The target is the cat allergen Fel d 4.

Target sequence: HEEENVVRSNIDISKISGEWYSILLASDVKEKIEENGSMRVFVEHIKALDNSSLSFVFHTKENGKCTEIFLVADKTKDGVYTVVYDGYNVFSIVETVYDEYILLHLLNFDKTRPFQLVEFYAREPDVSQKLKEKFVKYCQEHGIVNILDLTEVDRCLQARGSEVAQDSSVE

Starting nanobody, numbered sequentially along the chain: QLQLVESGGGLVQAGGSMRLSCAASGSVGDPVAGWHRQAPGKQRELVAAIFGGTTYYDDSVKGRFTISRDNTKNTVYLQMNSLKVEDTAVYYCARVWFDDGGYKTYWGQGTQVTVSS

Folding the sequences together gives this model.
């Protein structure tokens, strides 16, 4: 009964700007999302740019230390973007409820080992079990078996607490 | 149903040029096209990709190869200039599909490129 607010096309990227939390992460290549994996990253902020690009601020944990990653993704069509990060990537915003969550599906064209990545972001630090089950079902339908609940790991949220006071301009 | 047919390969002397073509039949709404290559005894590697107006090139071919797309012919090209012996490989075109049915990659059969010294 939550389907009426789900957006799957004609996405208004101004409405996805702001703070987000990484909730779930999945891949068909396990090492990319395990500890020290290049795709084990935690979103802090998304910003819609004037040229229709999206900027992302992520944190990653390397050897126990949280560091920041800044990426700009270029739009190619409604809901579809490209970005260079550990190879060439194409991703789609599969669906969003602007004030609640974003489901992203990414293909990486890695030189030696191309892979899929599915990410679930939320406006709040966690989501209902029903939404987590929706994510798992999506992954199963796409043959993606390695799924992580990031709410059970260190997502570098303490760094955000300090950064959130400085980043109040997002509002 | 989607089929990809590569053409344009063959034998060329070092320093020469060659253009590969990848025509697709029944293709609809494919967002990414690319070329990979596989040299004898090596793993397949991405050479170039094109997505809308955005292109990507492996460092080993940057400045020498150009990927382009003709949507009216549903064809993707790889223009290869200043060819080197190390460019010798089977070249495969690929198309990636994002739609409501999910993500899919389609591969061509490959075309041999041989660069002689």
């Amino acid at each position: 009964h939550e389907e009426e607010n789900v957006v799957r096309s004609n996405i208004d990227i101004s409405k996805i700007s702001g703070e987000w939390y990484s909730i779930l992460l999945a891949s068909d290549v396990k090492e990319k999302i395990e500890e020290n994996g290049s795709m084990r990253v935690f979103v802090e902020h998304i910003k819609a740019l004037d040229n229709s690009s999206l900027s992302f601020v992520f944190h990653t944990k390397e050897n126990g230390k949280c560091t920041e990653i800044f990426l700009v993704a270029d739009k190619t069509k409604d809901g579809v973007y490209t970005v260079v990060y550990d190879g060439y990537n194409v991703f789609s915003i599969v669906e969003t409820v602007y004030d609640e969550y974003i489901l992203l599906h990414l293909l990486n064209f890695d030189k030696t080992r191309p892979f899929q990545l599915v990410e679930f972001y939320a406006r709040e630090p966690d989501v209902s079990q029903k939404l987590k089950e929706k994510f798992v079902k999506y992954c199963q339908e796409h043959g993606i078996v390695n799924i992580l609940d990031l709410t059970e790991v260190d997502r570098c949220l303490q760094a955000r607490g300090s950064e959130v006071a400085q980043d109040s301009s997002v509002e | 149903q989607l089929q990809l047919v590569e053409s344009g390969g063959g034998l060329v002397q070092a320093g020469g040029s060659m253009r590969l073509s990848c025509a697709a039949s029944g293709s609809v709404g494919d967002p990414v096209a690319g070329w990979h290559r596989q040299a004898p005894g090596k793993q397949r590697e991405l050479v170039a990709a094109i997505f809308g107006g955005t292109t990507y090139y492996d460092d080993s071919v940057k400045g020498r190869f150009t990927i382009s797309r003709d949507n009216t012919k549903n064809t993707v090209y790889l223009q290869m200039n200043s060819l080197k012996v190390e460019d010798t490989a089977v070249y495969y075109c690929a198309r990636v599909w994002f739609d409501d049915g999910g993500y899919k990659t389609y591969w061509g059969q490959g075309t041999q490129v041989t660069v002689s010294s």

All structures and binding effects described here come from computation rather than experiment.

Variant 1 makes the substitution F51I in CDR2, and the predicted effect is strongly negative. The original phenylalanine lies against Thr76, Val80, Thr82 and Val90 on the target's strands. With isoleucine, the nanobody cannot be placed reliably. A shorter, branched side chain may cover this patch less well than a flat ring. The starting design remains the incumbent.

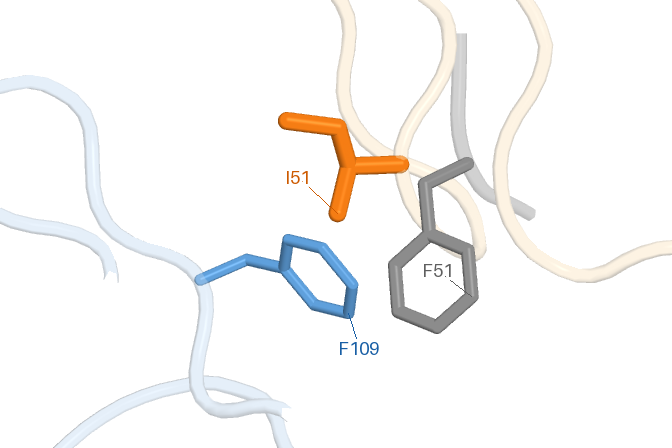
F51I with the old binder laid onto the new pose, showing the old side chain in gray, the new one in orange and target Phe109 in blue. The close-ups each come from a single predicted structure, whose polar contacts are dashed; the text follows the consensus of the predictions, so the two can differ.

Variant 2 pairs F51H with V96F in CDR3. Predicted affinity is about the same. Binder His51 trades the phenylalanine's packing for a hydrogen bond to target Thr76, while binder Phe96 keeps contact with target Phe109 but loses Leu107. The whole pose shifts, bringing binder Asp30 against target Lys77 and taking binder Leu46 off target Phe109. Gains and losses may cancel, and neither substitution is kept.

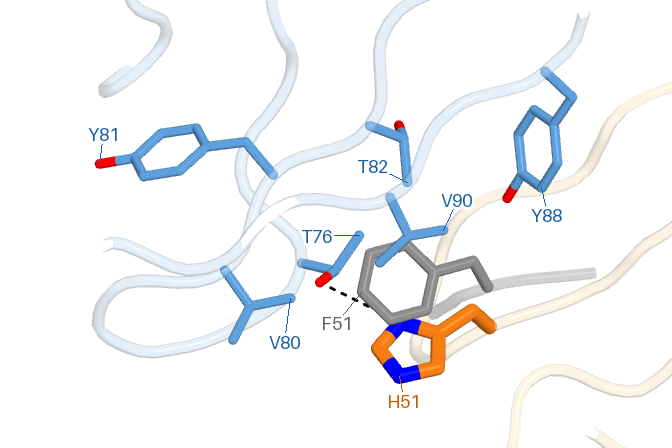
F51H beside target Thr76, Val80, Thr82, Tyr88 and Val90.

Variant 3, A49V in CDR2, has a slightly positive predicted effect. Valine touches the same target rings as alanine, Tyr88 and Phe109, and its extra methyl groups may fill the space a little better. Binder Gln43 also gains contact with target Thr112. This variant becomes the incumbent.

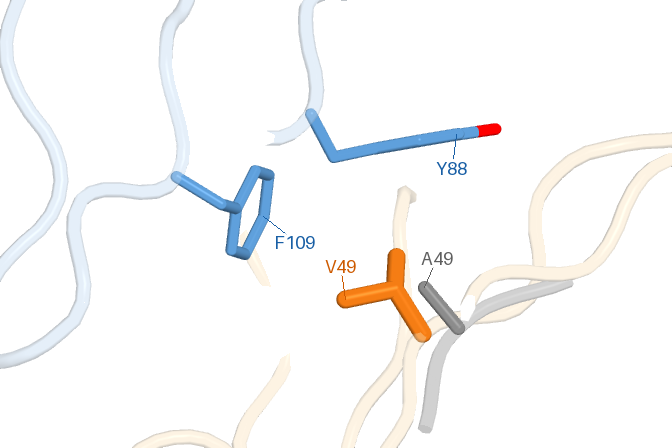
A49V with target Tyr88 and Phe109.

Variant 4 adds F51Y and the CDR3 substitution F98I, and predicted affinity is higher. The ring at binder position 51 leaves target Thr76, Val80 and Thr82, keeps Val90 and gains Tyr88. Binder Phe98 rests on target His105 in the incumbent, whereas isoleucine finds no lasting partner. The new aromatic contact is a plausible source of the gain, although the two substitutions are not separated here. Both are carried forward.

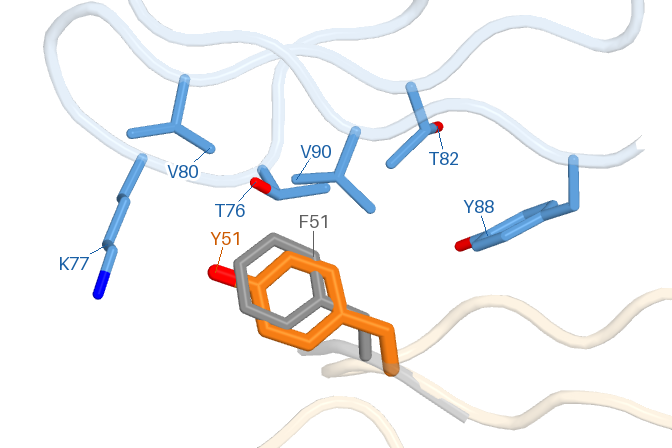
F51Y among target Thr76, Val80, Thr82, Tyr88 and Val90.

Variant 5 combines V32L and A33M in CDR1 with T54S in CDR2 and V96A. The predicted effect is neutral. Binder Leu32 reaches beyond target Phe109 to Tyr88 and Leu107, and the smaller binder Ala96 still meets target Leu107 and Phe109. Binder Met33 only grazes target Phe109, and binder Ser54 lacks the threonine's hydrogen bond to target Tyr88. A salt bridge forms between binder Asp30 and target Lys77, while that between binder Asp58 and target Lys111 disappears. The incumbent stays.

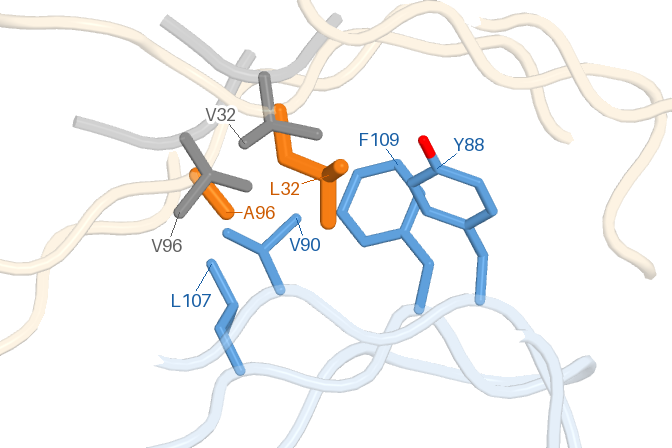
V32L and V96A with target Tyr88, Val90, Leu107 and Phe109.

Variant 6 carries V96L alone, and predicted affinity is much lower. Binder Val96 sits against target Leu107 and Phe109, but leucine leaves no dependable model of the complex. Size alone is an incomplete explanation, since phenylalanine is tolerated here in variant 2, albeit with another substitution and a shifted pose. Leucine's particular shape may fit poorly. Valine is retained.

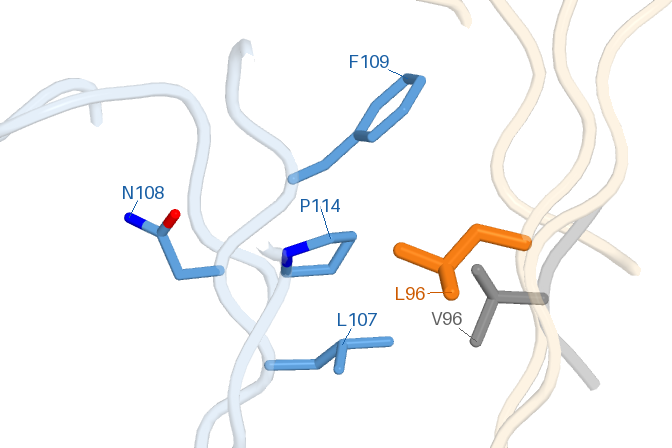
V96L near target Leu107, Asn108, Phe109 and Pro114.

Variant 7 joins V32L to Y56F in CDR2, with a strongly negative predicted effect. The local contacts do not explain it: binder Leu32 adds target Val90 and Leu107, and binder Phe56 keeps the tyrosine's contacts with target Val84 and Tyr88. Elsewhere, binder Leu46 loses its backbone hydrogen bond to target Lys111 and binder Thr54 its bond to target Tyr88, although binder Arg44 gains a backbone bond to target Thr112. Leucine may nudge the nanobody out of position when binder residue 96 is valine rather than the alanine of variant 5. The pair is dropped.

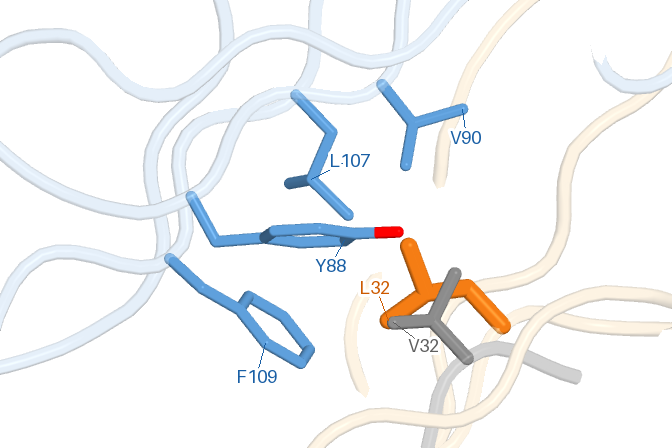
V32L with target Tyr88, Val90, Leu107 and Phe109.

Variant 8 makes the reversion V49A along with T54S, Y56F and, in CDR3, T105S. Predicted affinity is much higher. Where binder Thr54 bonds only to target Tyr88, serine hydrogen-bonds to both Thr82 and Tyr88, nestles against Thr82 and adds a backbone hydrogen bond with Tyr88. Binder Ala49 and Phe56 keep their predecessors' partners, and binder Ser105 gives up a faint contact with target Pro114. Binder Val32 gains target Tyr88 and Val90, and a salt bridge from binder Asp30 to target Lys77 replaces that from binder Asp58 to target Lys111.

Removing the threonine's methyl group at position 54 may let CDR2 settle closer to the target's strands. However, the same serine makes no such bonds in variant 5, so context seems to matter and no single substitution can take the credit. All four enter the new incumbent.

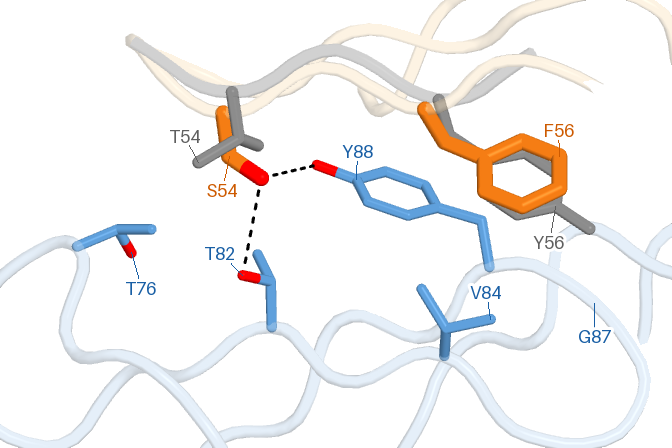
T54S and Y56F facing target Thr76, Thr82, Val84, Gly87 and Tyr88.

Variant 9, with A33M and F56Y, leaves predicted affinity essentially unchanged. Methionine, like alanine, only brushes target Phe109. Either ring at binder position 56 covers target Val84 and Tyr88, which suggests that the hydroxyl matters little. The hydrogen bond to the backbone of target Lys111 passes from binder Leu46 to binder His36. Neither substitution is adopted.

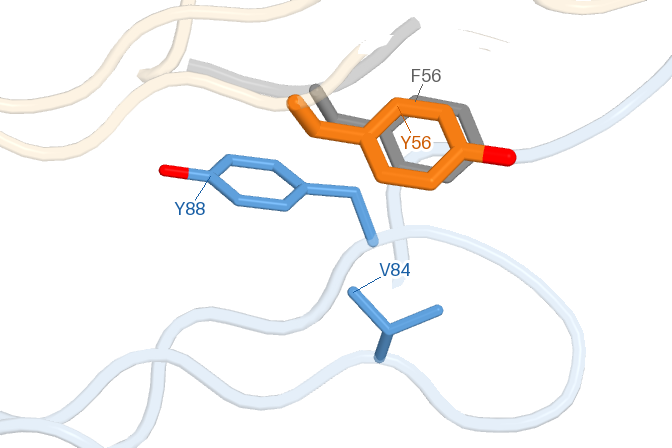
F56Y beside target Val84 and Tyr88.

Variant 10 introduces G101D and Y103F in CDR3, and the predicted effect is negligible. Neither glycine nor aspartate at binder position 101 engages the target steadily. Binder Phe103 keeps the tyrosine's contacts with target Leu107 and Gln116 and adds Pro114 and Phe115. Loss of the backbone bond between binder Leu46 and target Lys111 may offset that wider packing. The incumbent holds.

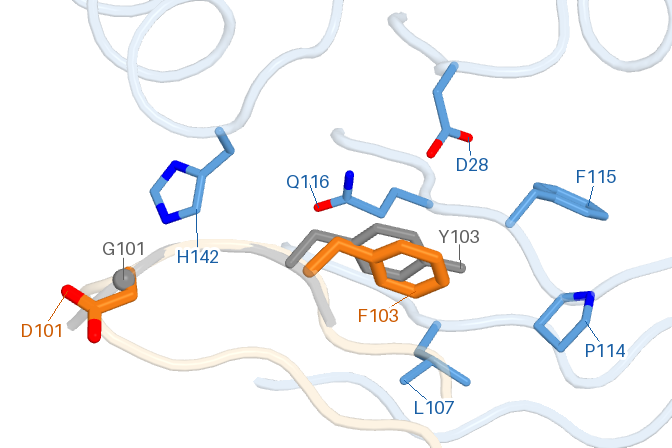
Y103F and G101D with target Asp28, Leu107, Pro114, Phe115, Gln116 and His142.

Variant 11 combines Y51F with Y103F. Predicted affinity stays level. Binder Phe51 covers target Thr76, Val80, Tyr88 and Val90, as tyrosine does in the incumbent, and adds a backbone hydrogen bond with Tyr88. Binder Phe103 again reaches target Pro114. At both positions the ring appears to count for more than the hydroxyl. Both tyrosines are retained.

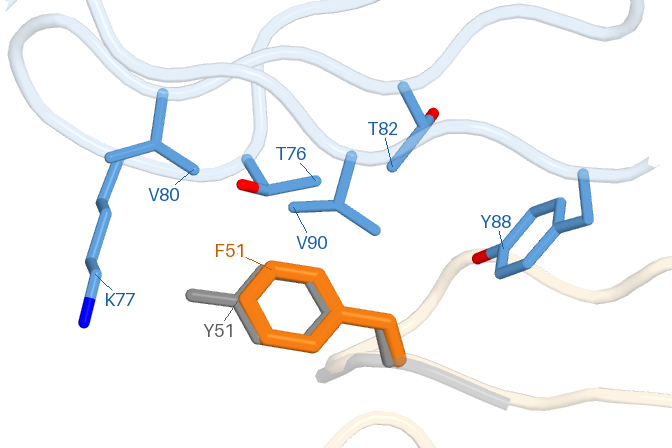
Y51F among target Thr76, Val80, Thr82, Tyr88 and Val90.

Variant 12 brings together A33M, F56Y, W97S and Y103F, and the predicted effect is negative. Binder Met33, Tyr56 and Phe103 make the contacts seen in variants 9 and 10. In CDR3, Trp97 lightly touches target Leu107, and serine loses even that. Binder Tyr51 also leaves target Thr76, and binder Ser54 loses its bond to target Thr82. As the only substitution absent from those neutral variants, W97S is the likeliest cause, perhaps because tryptophan supports the loop's shape, but it is not tested alone. The set is discarded.

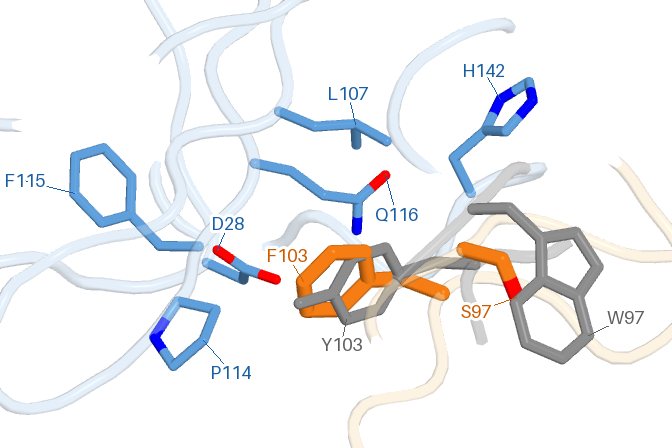
Y103F and W97S near target Leu107, Pro114, Phe115 and Gln116.

Variant 13 isolates A33M, with no appreciable change in predicted affinity. The longer side chain still only skims target Phe109, so it seems to bury little additional target surface. Binder Leu46 gains packing against target Lys111 without evident benefit. Alanine stays.

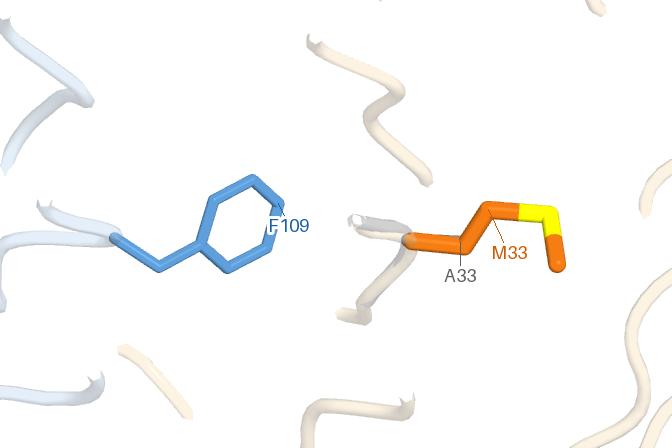
A33M with target Phe109.

Variant 14 carries only Y103F, and its predicted effect is neutral. The ring adds target Pro114 and Phe115 to its contacts with Leu107 and Gln116. Binder His36 meets target Lys111, while binder Leu46 loses its backbone bond to that residue. Wider packing alone therefore need not raise predicted affinity, and the substitution is not kept.

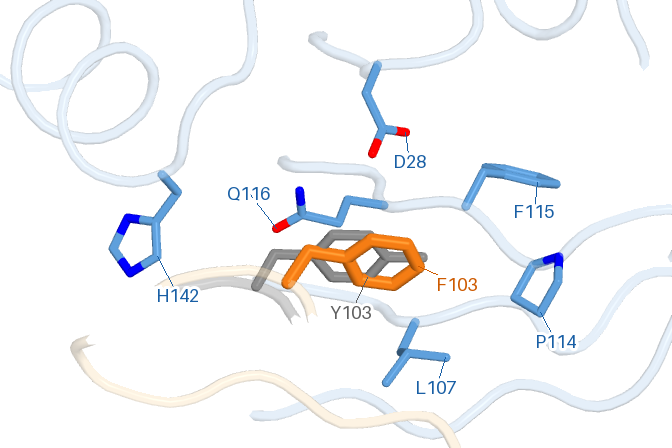
Y103F beside target Leu107, Pro114, Phe115 and Gln116.

The best design overall is variant 8, which differs from the start by F51Y, T54S, Y56F, F98I and T105S. Its predicted affinity is much higher than that of the starting nanobody, and its interface is modelled with confidence.

Final sequence: QLQLVESGGGLVQAGGSMRLSCAASGSVGDPVAGWHRQAPGKQRELVAAIYGGSTFYDDSVKGRFTISRDNTKNTVYLQMNSLKVEDTAVYYCARVWIDDGGYKSYWGQGTQVTVSS

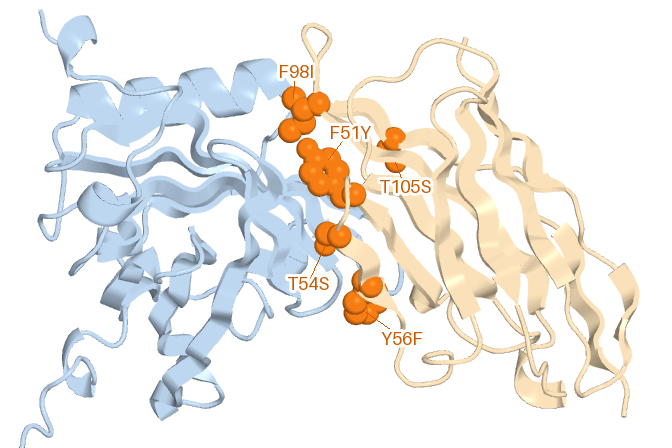
The whole final complex, with the target in pale blue, the binder in pale orange and the side chains that differ from the start as orange spheres.

The predictions favor a binder that covers target Tyr88, Val90, Leu107 and Phe109 with compact nonpolar side chains, here binder Val32, Ala49 and Val96. Around these they favor aromatic rings at binder positions 51, 56 and 103, where tyrosine and phenylalanine serve about equally well, while binder Ile98 lies against target His105 and Leu107. Polar contacts complete the favored interface: a small hydroxyl side chain at binder position 54 bonds to target Thr82 and Tyr88, binder Asp30 pairs with target Lys77, and the nanobody's framework residues His36 and Leu46 bond to the target's backbone at Asp110 and Lys111.

In the binder, the predictions argue against isoleucine at 51 and leucine at 96. Less certainly, because the evidence comes from combinations, they also disfavor replacing Trp97 with serine or placing Leu32 alongside Val96. Extra packing appears to offer little when it costs the surrounding hydrogen bonds.